The target was the glutathione-dependent formaldehyde-activating protein GFA from Alphaproteobacteria.

Target sequence: MYETITGTENKYFDGGCHCGAVRFRLIGPLTPLLICHCDDCRRISGTSWAATSVPDHCFKITSSSDALRWYDSSSWAKRGFCNVCGSCMFYSMNGEGRISIAPGVLDDNDMLRVRGQIFAISHPLWCKPDPDVPHLDDFFKP

Starting minibinder sequence: GSSAVLSPEIVEEAKRLLDEKDFRGVRAYVEEEGVTAAGLLNFALENPFDMQNKHFLQELIMDLMYEEQ

Predicted starting complex, target first:
Amino acid sequence: MYETITGTENKYFDGGCHCGAVRFRLIGPLTPLLICHCDDCRRISGTSWAATSVPDHCFKITSSSDALRWYDSSSWAKRGFCNVCGSCMFYSMNGEGRISIAPGVLDDNDMLRVRGQIFAISHPLWCKPDPDVPHLDDFFKP
Amino acid sequence: GSSAVLSPEIVEEAKRLLDEKDFRGVRAYVEEEGVTAAGLLNFALENPFDMQNKHFLQELIMDLMYEEQ
């Protein structure tokens, strides 16, 4: 069971890319944000990657354009972006049945809070994990 | 939780589900058995996993930590 943000149940949350060519709708509830410091997330987004998530059936593309593209960033994950403006919006792990959404592409994101940080040991010196937010490093430390 | 050390039965089933990439099954099993964030963290530290399983386990452990607050 995923923990969710109180008050987001059965509500719609609309969003889109910077240029408007990709629009989408989420059906809550939404999860609090998880921040990933891994190298893949940094290379794709340019910094650490924050995301909320919903089940696949709670995510709908609402725009009519074909600007949304999916990039297979590994054998097990894909990233959704706008091919017009480049907005990096979505992440999906194969087999999980969920989609993750960057909070910055939601029209209203003031209810979102960060719950935790993963792969925190992988952070570069310029992108330090917030010390007030729980984090996990790597499972294998000397 | 009662123990941060998972029983051999729980370890074997969790590993089997992760090997199959049955992530929904892993979440259901962890919930059914009452596995805590501490227990799952110890499990993740004691066993090798590929990057996909590591990513999923970190997400699940953070979910459990948040629930246990």

All structures and binding effects described here, however plausible, were computed rather than measured.

With F23Y, K54M, Q58L and Y66K together, predicted affinity fell sharply. Binder Phe23 had rested against target Met93, and binder Tyr66 against target Glu3, Pro32 and Arg115. In the binder's fourth helix, Lys54 had formed a salt bridge with target Asp138, and Gln58 had hydrogen-bonded to the backbone of target Phe119 and Asp137. Methionine and leucine cannot supply those bonds, but the candidate had no reliable placement, and no single swap could be blamed.

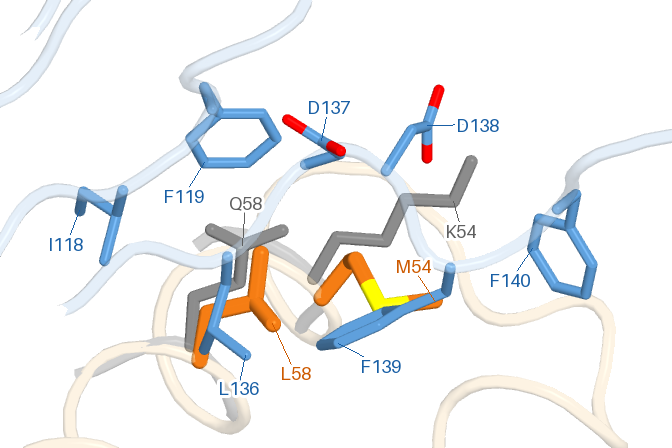
Q58L and K54M laid onto the earlier pose near target Phe119, Asp137 and Asp138, with old side chains gray, new ones orange and target residues blue. Only one of the repeated predictions is pictured each time, with dashes for its possible hydrogen bonds; the text goes by what most predictions agree on, which may be fewer bonds.

Owing to A44G, F56L, D63S and Y66F, the modelled complex weakened greatly. Binder Ala44 and Phe56 had touched target Phe139 and Met93, respectively, while binder Asp63 and Tyr66 had met target Arg115. Serine gave up a charge pair, and glycine may have loosened the third helix, although the uncertain pose left both explanations untested.

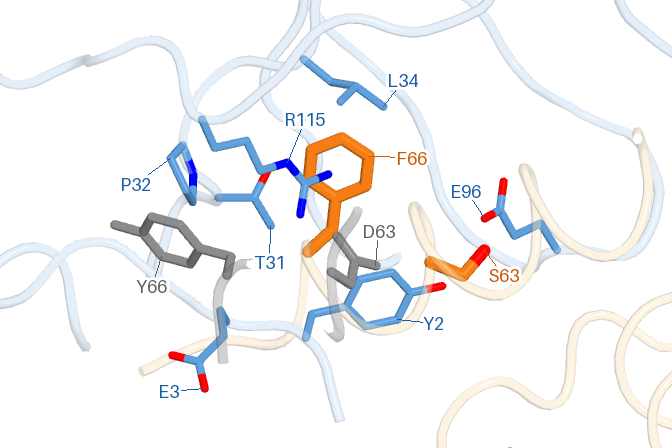
Y66F and D63S laid onto the earlier pose near target Glu3, Pro32 and Arg115.

For A44I, predicted binding deteriorated relative to the running best, still the starting design. Alanine's methyl group had lain against target Phe139, whereas the isoleucine candidate could not be placed with confidence. A branched side chain was perhaps too bulky there.

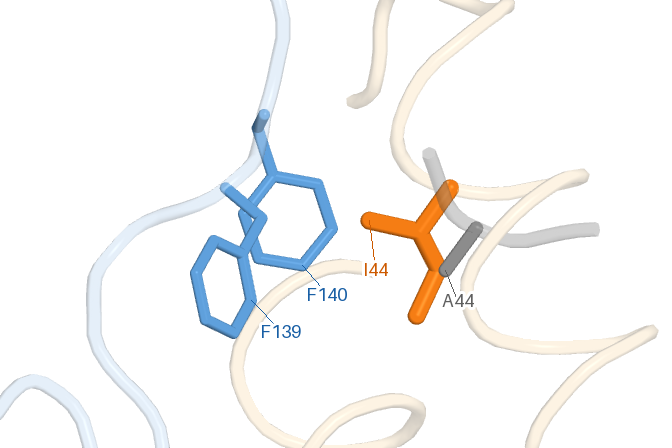
A44I beside target Phe139 and Phe140.

In our computational screen, E31F, A44D, Q58W and M62L were predicted to weaken binding severely. The swaps removed binder Glu31's hydrogen bond to the backbone of target Met1, put a charge beside target Phe139 and replaced Gln58's amide with a large ring. They also altered binder Met62, which had nestled among target Leu34, Gly116, Pro134 and Leu136. No dependable pose emerged to separate these effects.

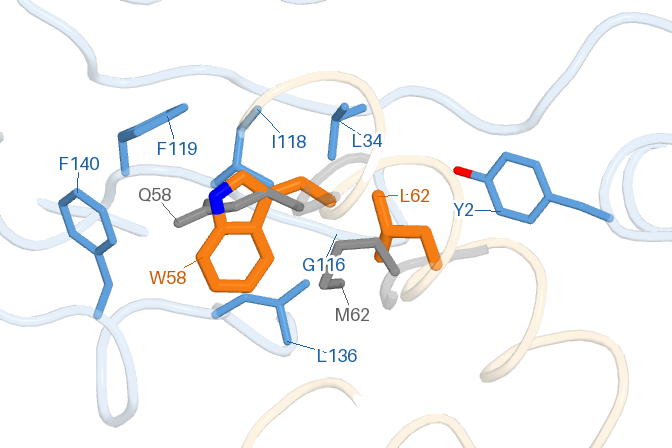
M62L and Q58W near target Leu34, Ile118, Phe119 and Leu136.

The predicted consequence of F23I was essentially preserved binding. In the binder's second helix, isoleucine kept the contact with target Met93 and also reached Gly95 and Glu96. Meanwhile, binder Gln52 lost its contact with Met93 and its hydrogen bond to the backbone of target Asn94. Gains and losses may have cancelled, and the swap was not retained.

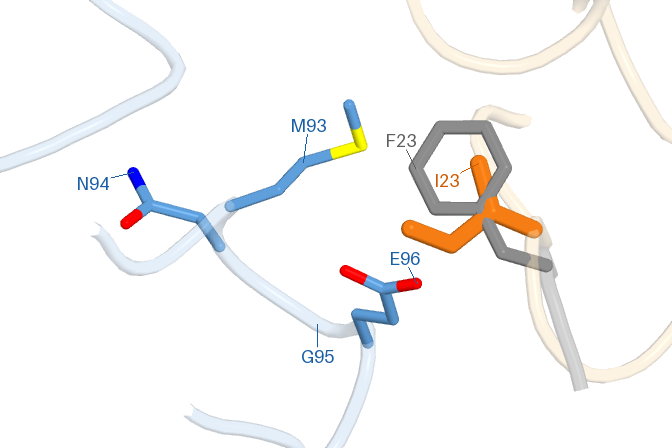
F23I beside target Met93, Gly95 and Glu96.

With H55R, predicted affinity increased. Histidine, in the binder's fourth helix, had touched target Trp76 and Phe119; arginine kept both and extended to Cys36, Tyr91, Met93 and Ile118. Its long chain and flat guanidinium group probably covered this aromatic and aliphatic surface more fully, outweighing the nearby positive charge of target Arg79. This candidate became the running best.

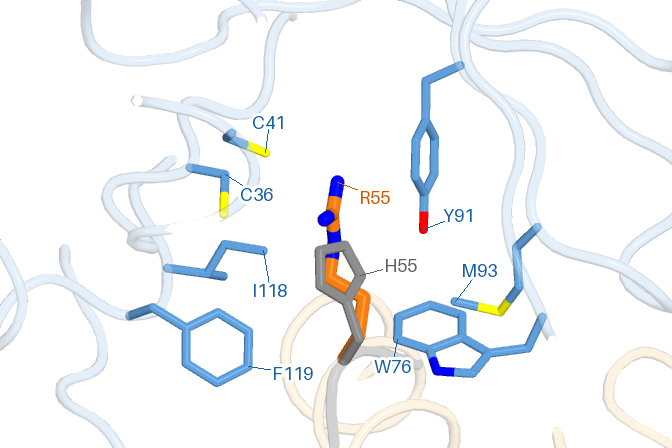
H55R among target Cys36, Trp76, Tyr91, Met93, Ile118 and Phe119.

Following L41Y, the modelled complex remained about as stable as before. Leucine, in the binder's third helix, had contacted target Phe139, and tyrosine reached Leu136 as well. The ring was accommodated without evident benefit, so leucine stayed.

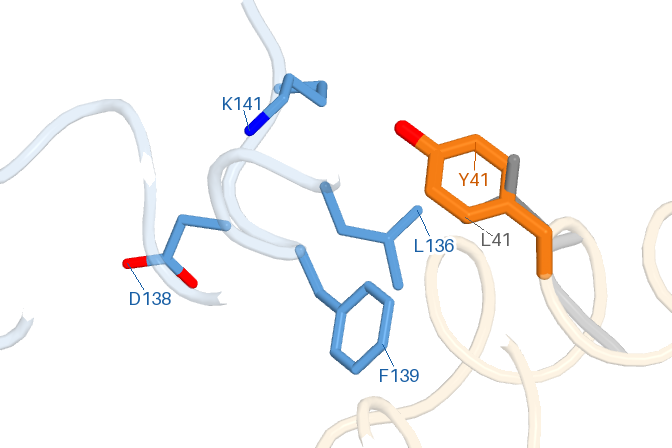
L41Y beside target Leu136 and Phe139.

For E31Q, A44L, Q52M and K54E, predicted binding declined against the running best. Binder Gln31 and Met52 kept nearby contacts but lost the hydrogen bonds to the backbone of target Met1 and Asn94, respectively. Binder Leu44 and Ile61 no longer held target Phe139, and position 54 moved from that ring to target Phe119. Glutamate there may also have been unwelcome near target Asp138, though the contribution of each swap was unresolved.

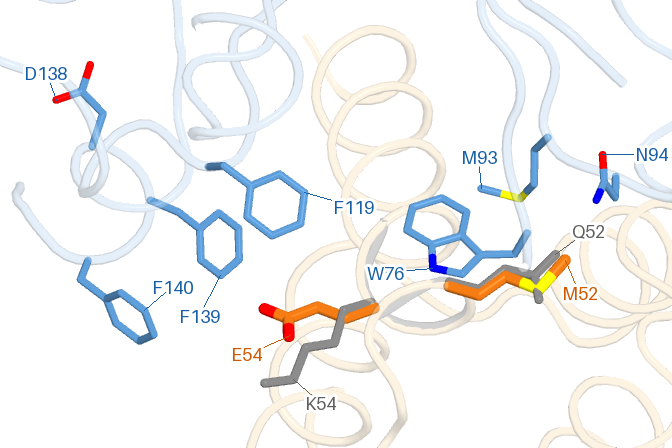
K54E and Q52M near target Trp76, Asn94, Phe119 and Asp138.

In the screen, K54R was predicted to strengthen binding. In the running best, Lys54 touched only target Phe139, having lost its original salt bridge. Arginine restored the pairing with target Asp138 and lay against both Phe139 and Phe140, while binder Pro48 also gained contact with Phe140. The broader cationic group seemed well suited to an acid flanked by aromatic rings, and the swap was carried forward.

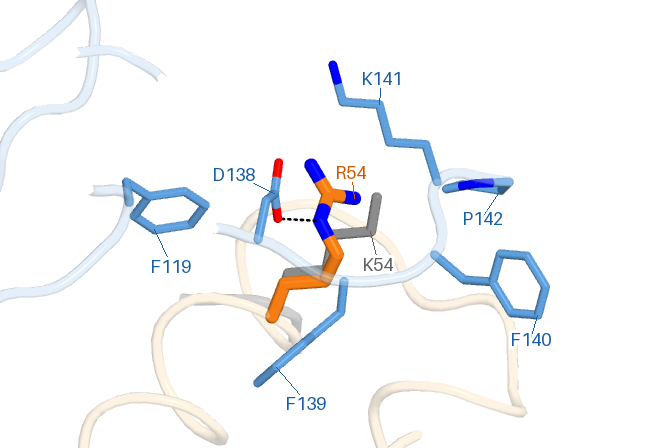
K54R beside target Asp138, Phe139 and Phe140.

The predicted consequence of R54L was weakened binding. Leucine contacted target Phe119 in place of Asp138, Phe139 and Phe140. Binder Pro48 also parted from Phe140, and binder Met62 from target His135. Hydrophobicity alone apparently could not replace arginine's reach and charge, so Arg54 remained.

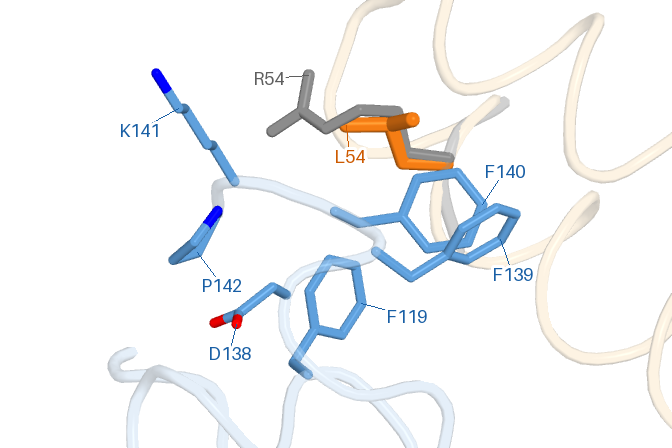
R54L near target Phe119, Asp138, Phe139 and Phe140.

With D50M, predicted affinity decreased. Neither residue at this binder loop position made a lasting contact with the target, but neighboring Pro48 lost target Phe140. Aspartate may have helped shape the loop leading into the fourth helix, an indirect role that the contacts could not establish.

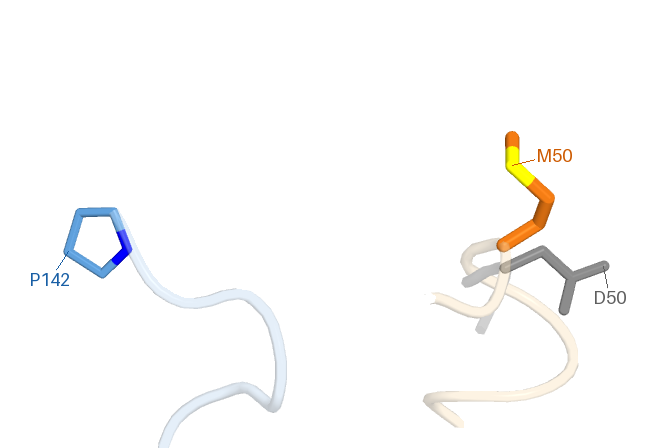
D50M near target Pro142.

Owing to P48R, the modelled complex strengthened. Arginine, in the same loop, touched target Phe140 as proline had, and binder Leu64 gained a contact with target Met1. A cation can interact favorably with an aromatic face, although the similar local contacts left the gain only partly explained. The swap joined the running best.

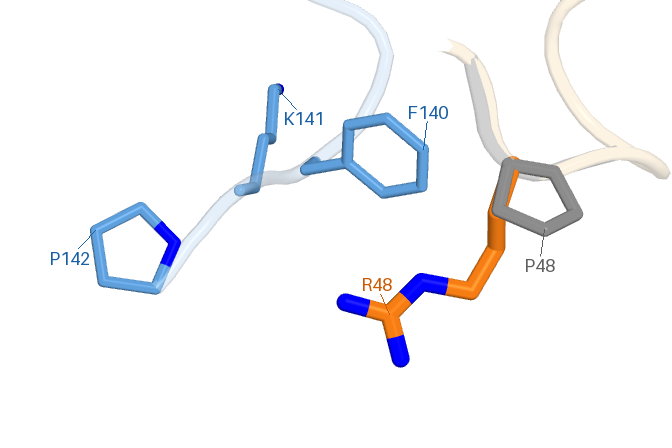
P48R beside target Phe140, Lys141 and Pro142.

For A14L, R24Q, L45E and E59D, predicted binding improved on the running best. Binder position 14 stayed clear of the target, position 24 still only grazed target Glu96 and Gly97, and Glu45 kept little of leucine's contact with target Phe139. Binder Asp59 remained against target Leu34 and near the like charge of Glu96, but added a salt bridge and a backbone hydrogen bond with target Arg115. Binder Arg54 also settled against target Asp138, while Arg55 drew away from target Cys36 and Arg79. The shorter acid offered a plausible explanation, but it was never tested alone, and all four swaps were carried forward.

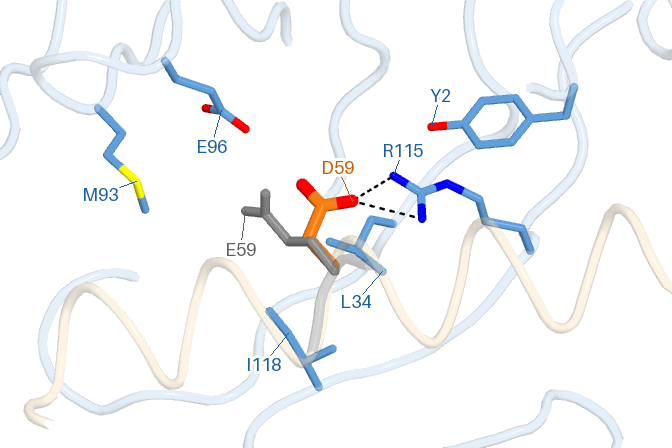
E59D near target Leu34, Glu96 and Arg115.

In the screen, E67S was predicted to weaken binding substantially. Glutamate, near the binder's C-terminus, had sat close to target Glu3, so removing its charge might have seemed helpful. Instead the pose shifted, and serine only brushed target Met1 and Tyr2. Binder Met51 lost target Cys38, and binder Arg54 lost its close fit against target Asp138 and Phe140. The contacts did not reveal why glutamate mattered.

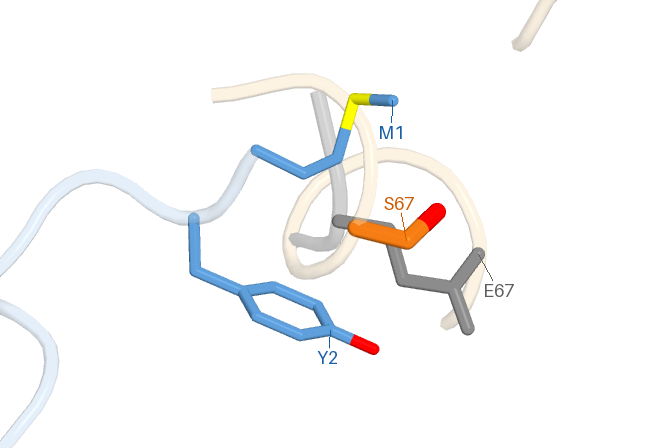
E67S near target Met1 and Tyr2, with the old binder laid onto the new pose.

The predicted consequence of S2P was little change in binding. Neither residue at the binder's N-terminal end engaged the target. Binder Arg54 lost contact with target Phe140, and binder Asp63 its salt bridge with target Arg115, without an apparent penalty. Serine was kept.

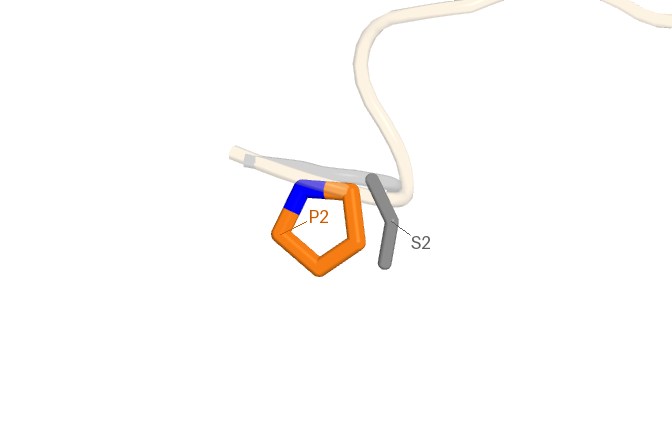
S2P, with no target residue close enough to be drawn.

With A44Y, predicted affinity dropped steeply. The binder adopted a different pose, in which tyrosine met target Phe119 instead of the Phe139 that alanine had touched. As with isoleucine, the larger side chain probably did not fit the original arrangement, and the swap was rejected.

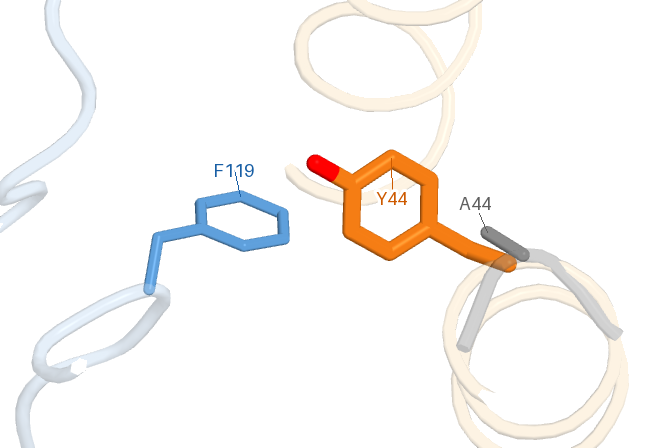
A44Y beside target Phe119, with the old binder laid onto the new pose.

The best design overall therefore carried A14L, R24Q, L45E, P48R, K54R, H55R and E59D. Its interface was modelled with confidence, and it was predicted to bind far better than the starting design.

Final sequence: GSSAVLSPEIVEELKRLLDEKDFQGVRAYVEEEGVTAAGLLNFAEENRFDMQNRRFLQDLIMDLMYEEQ

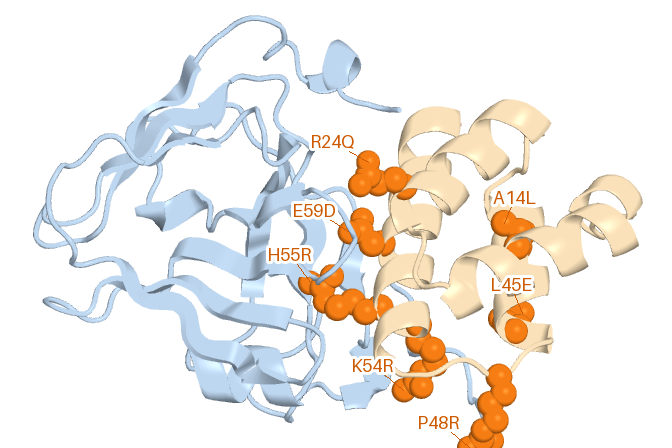
The whole final complex, with the target pale blue, the binder pale orange and side chains that differ from the start as orange spheres.

The predictions favored an interface carried mainly by the binder's fourth helix, with arginines against the target's aromatic surfaces: Arg55 at Trp76 and Phe119, Arg54 at Phe139, Phe140 and the acidic Asp138, and the loop's Arg48 at Phe140. Nonpolar binder residues at 41, 57, 61 and 62 covered the region around target Leu136 and Phe139, while those at 23 and 56 met target Met93. Binder Gln52 and Gln58 supplied hydrogen bonds to the target backbone, and Asp59 and Asp63 paired with target Arg115, although these four were changed only alongside other swaps. Isoleucine at binder position 23 and tyrosine at 41 were tolerated without gain. The predictions argued against bulk in place of Ala44, leucine in place of Arg54, methionine in place of Asp50 and serine in place of Glu67, even though those two acids made no obviously favorable contact with the target.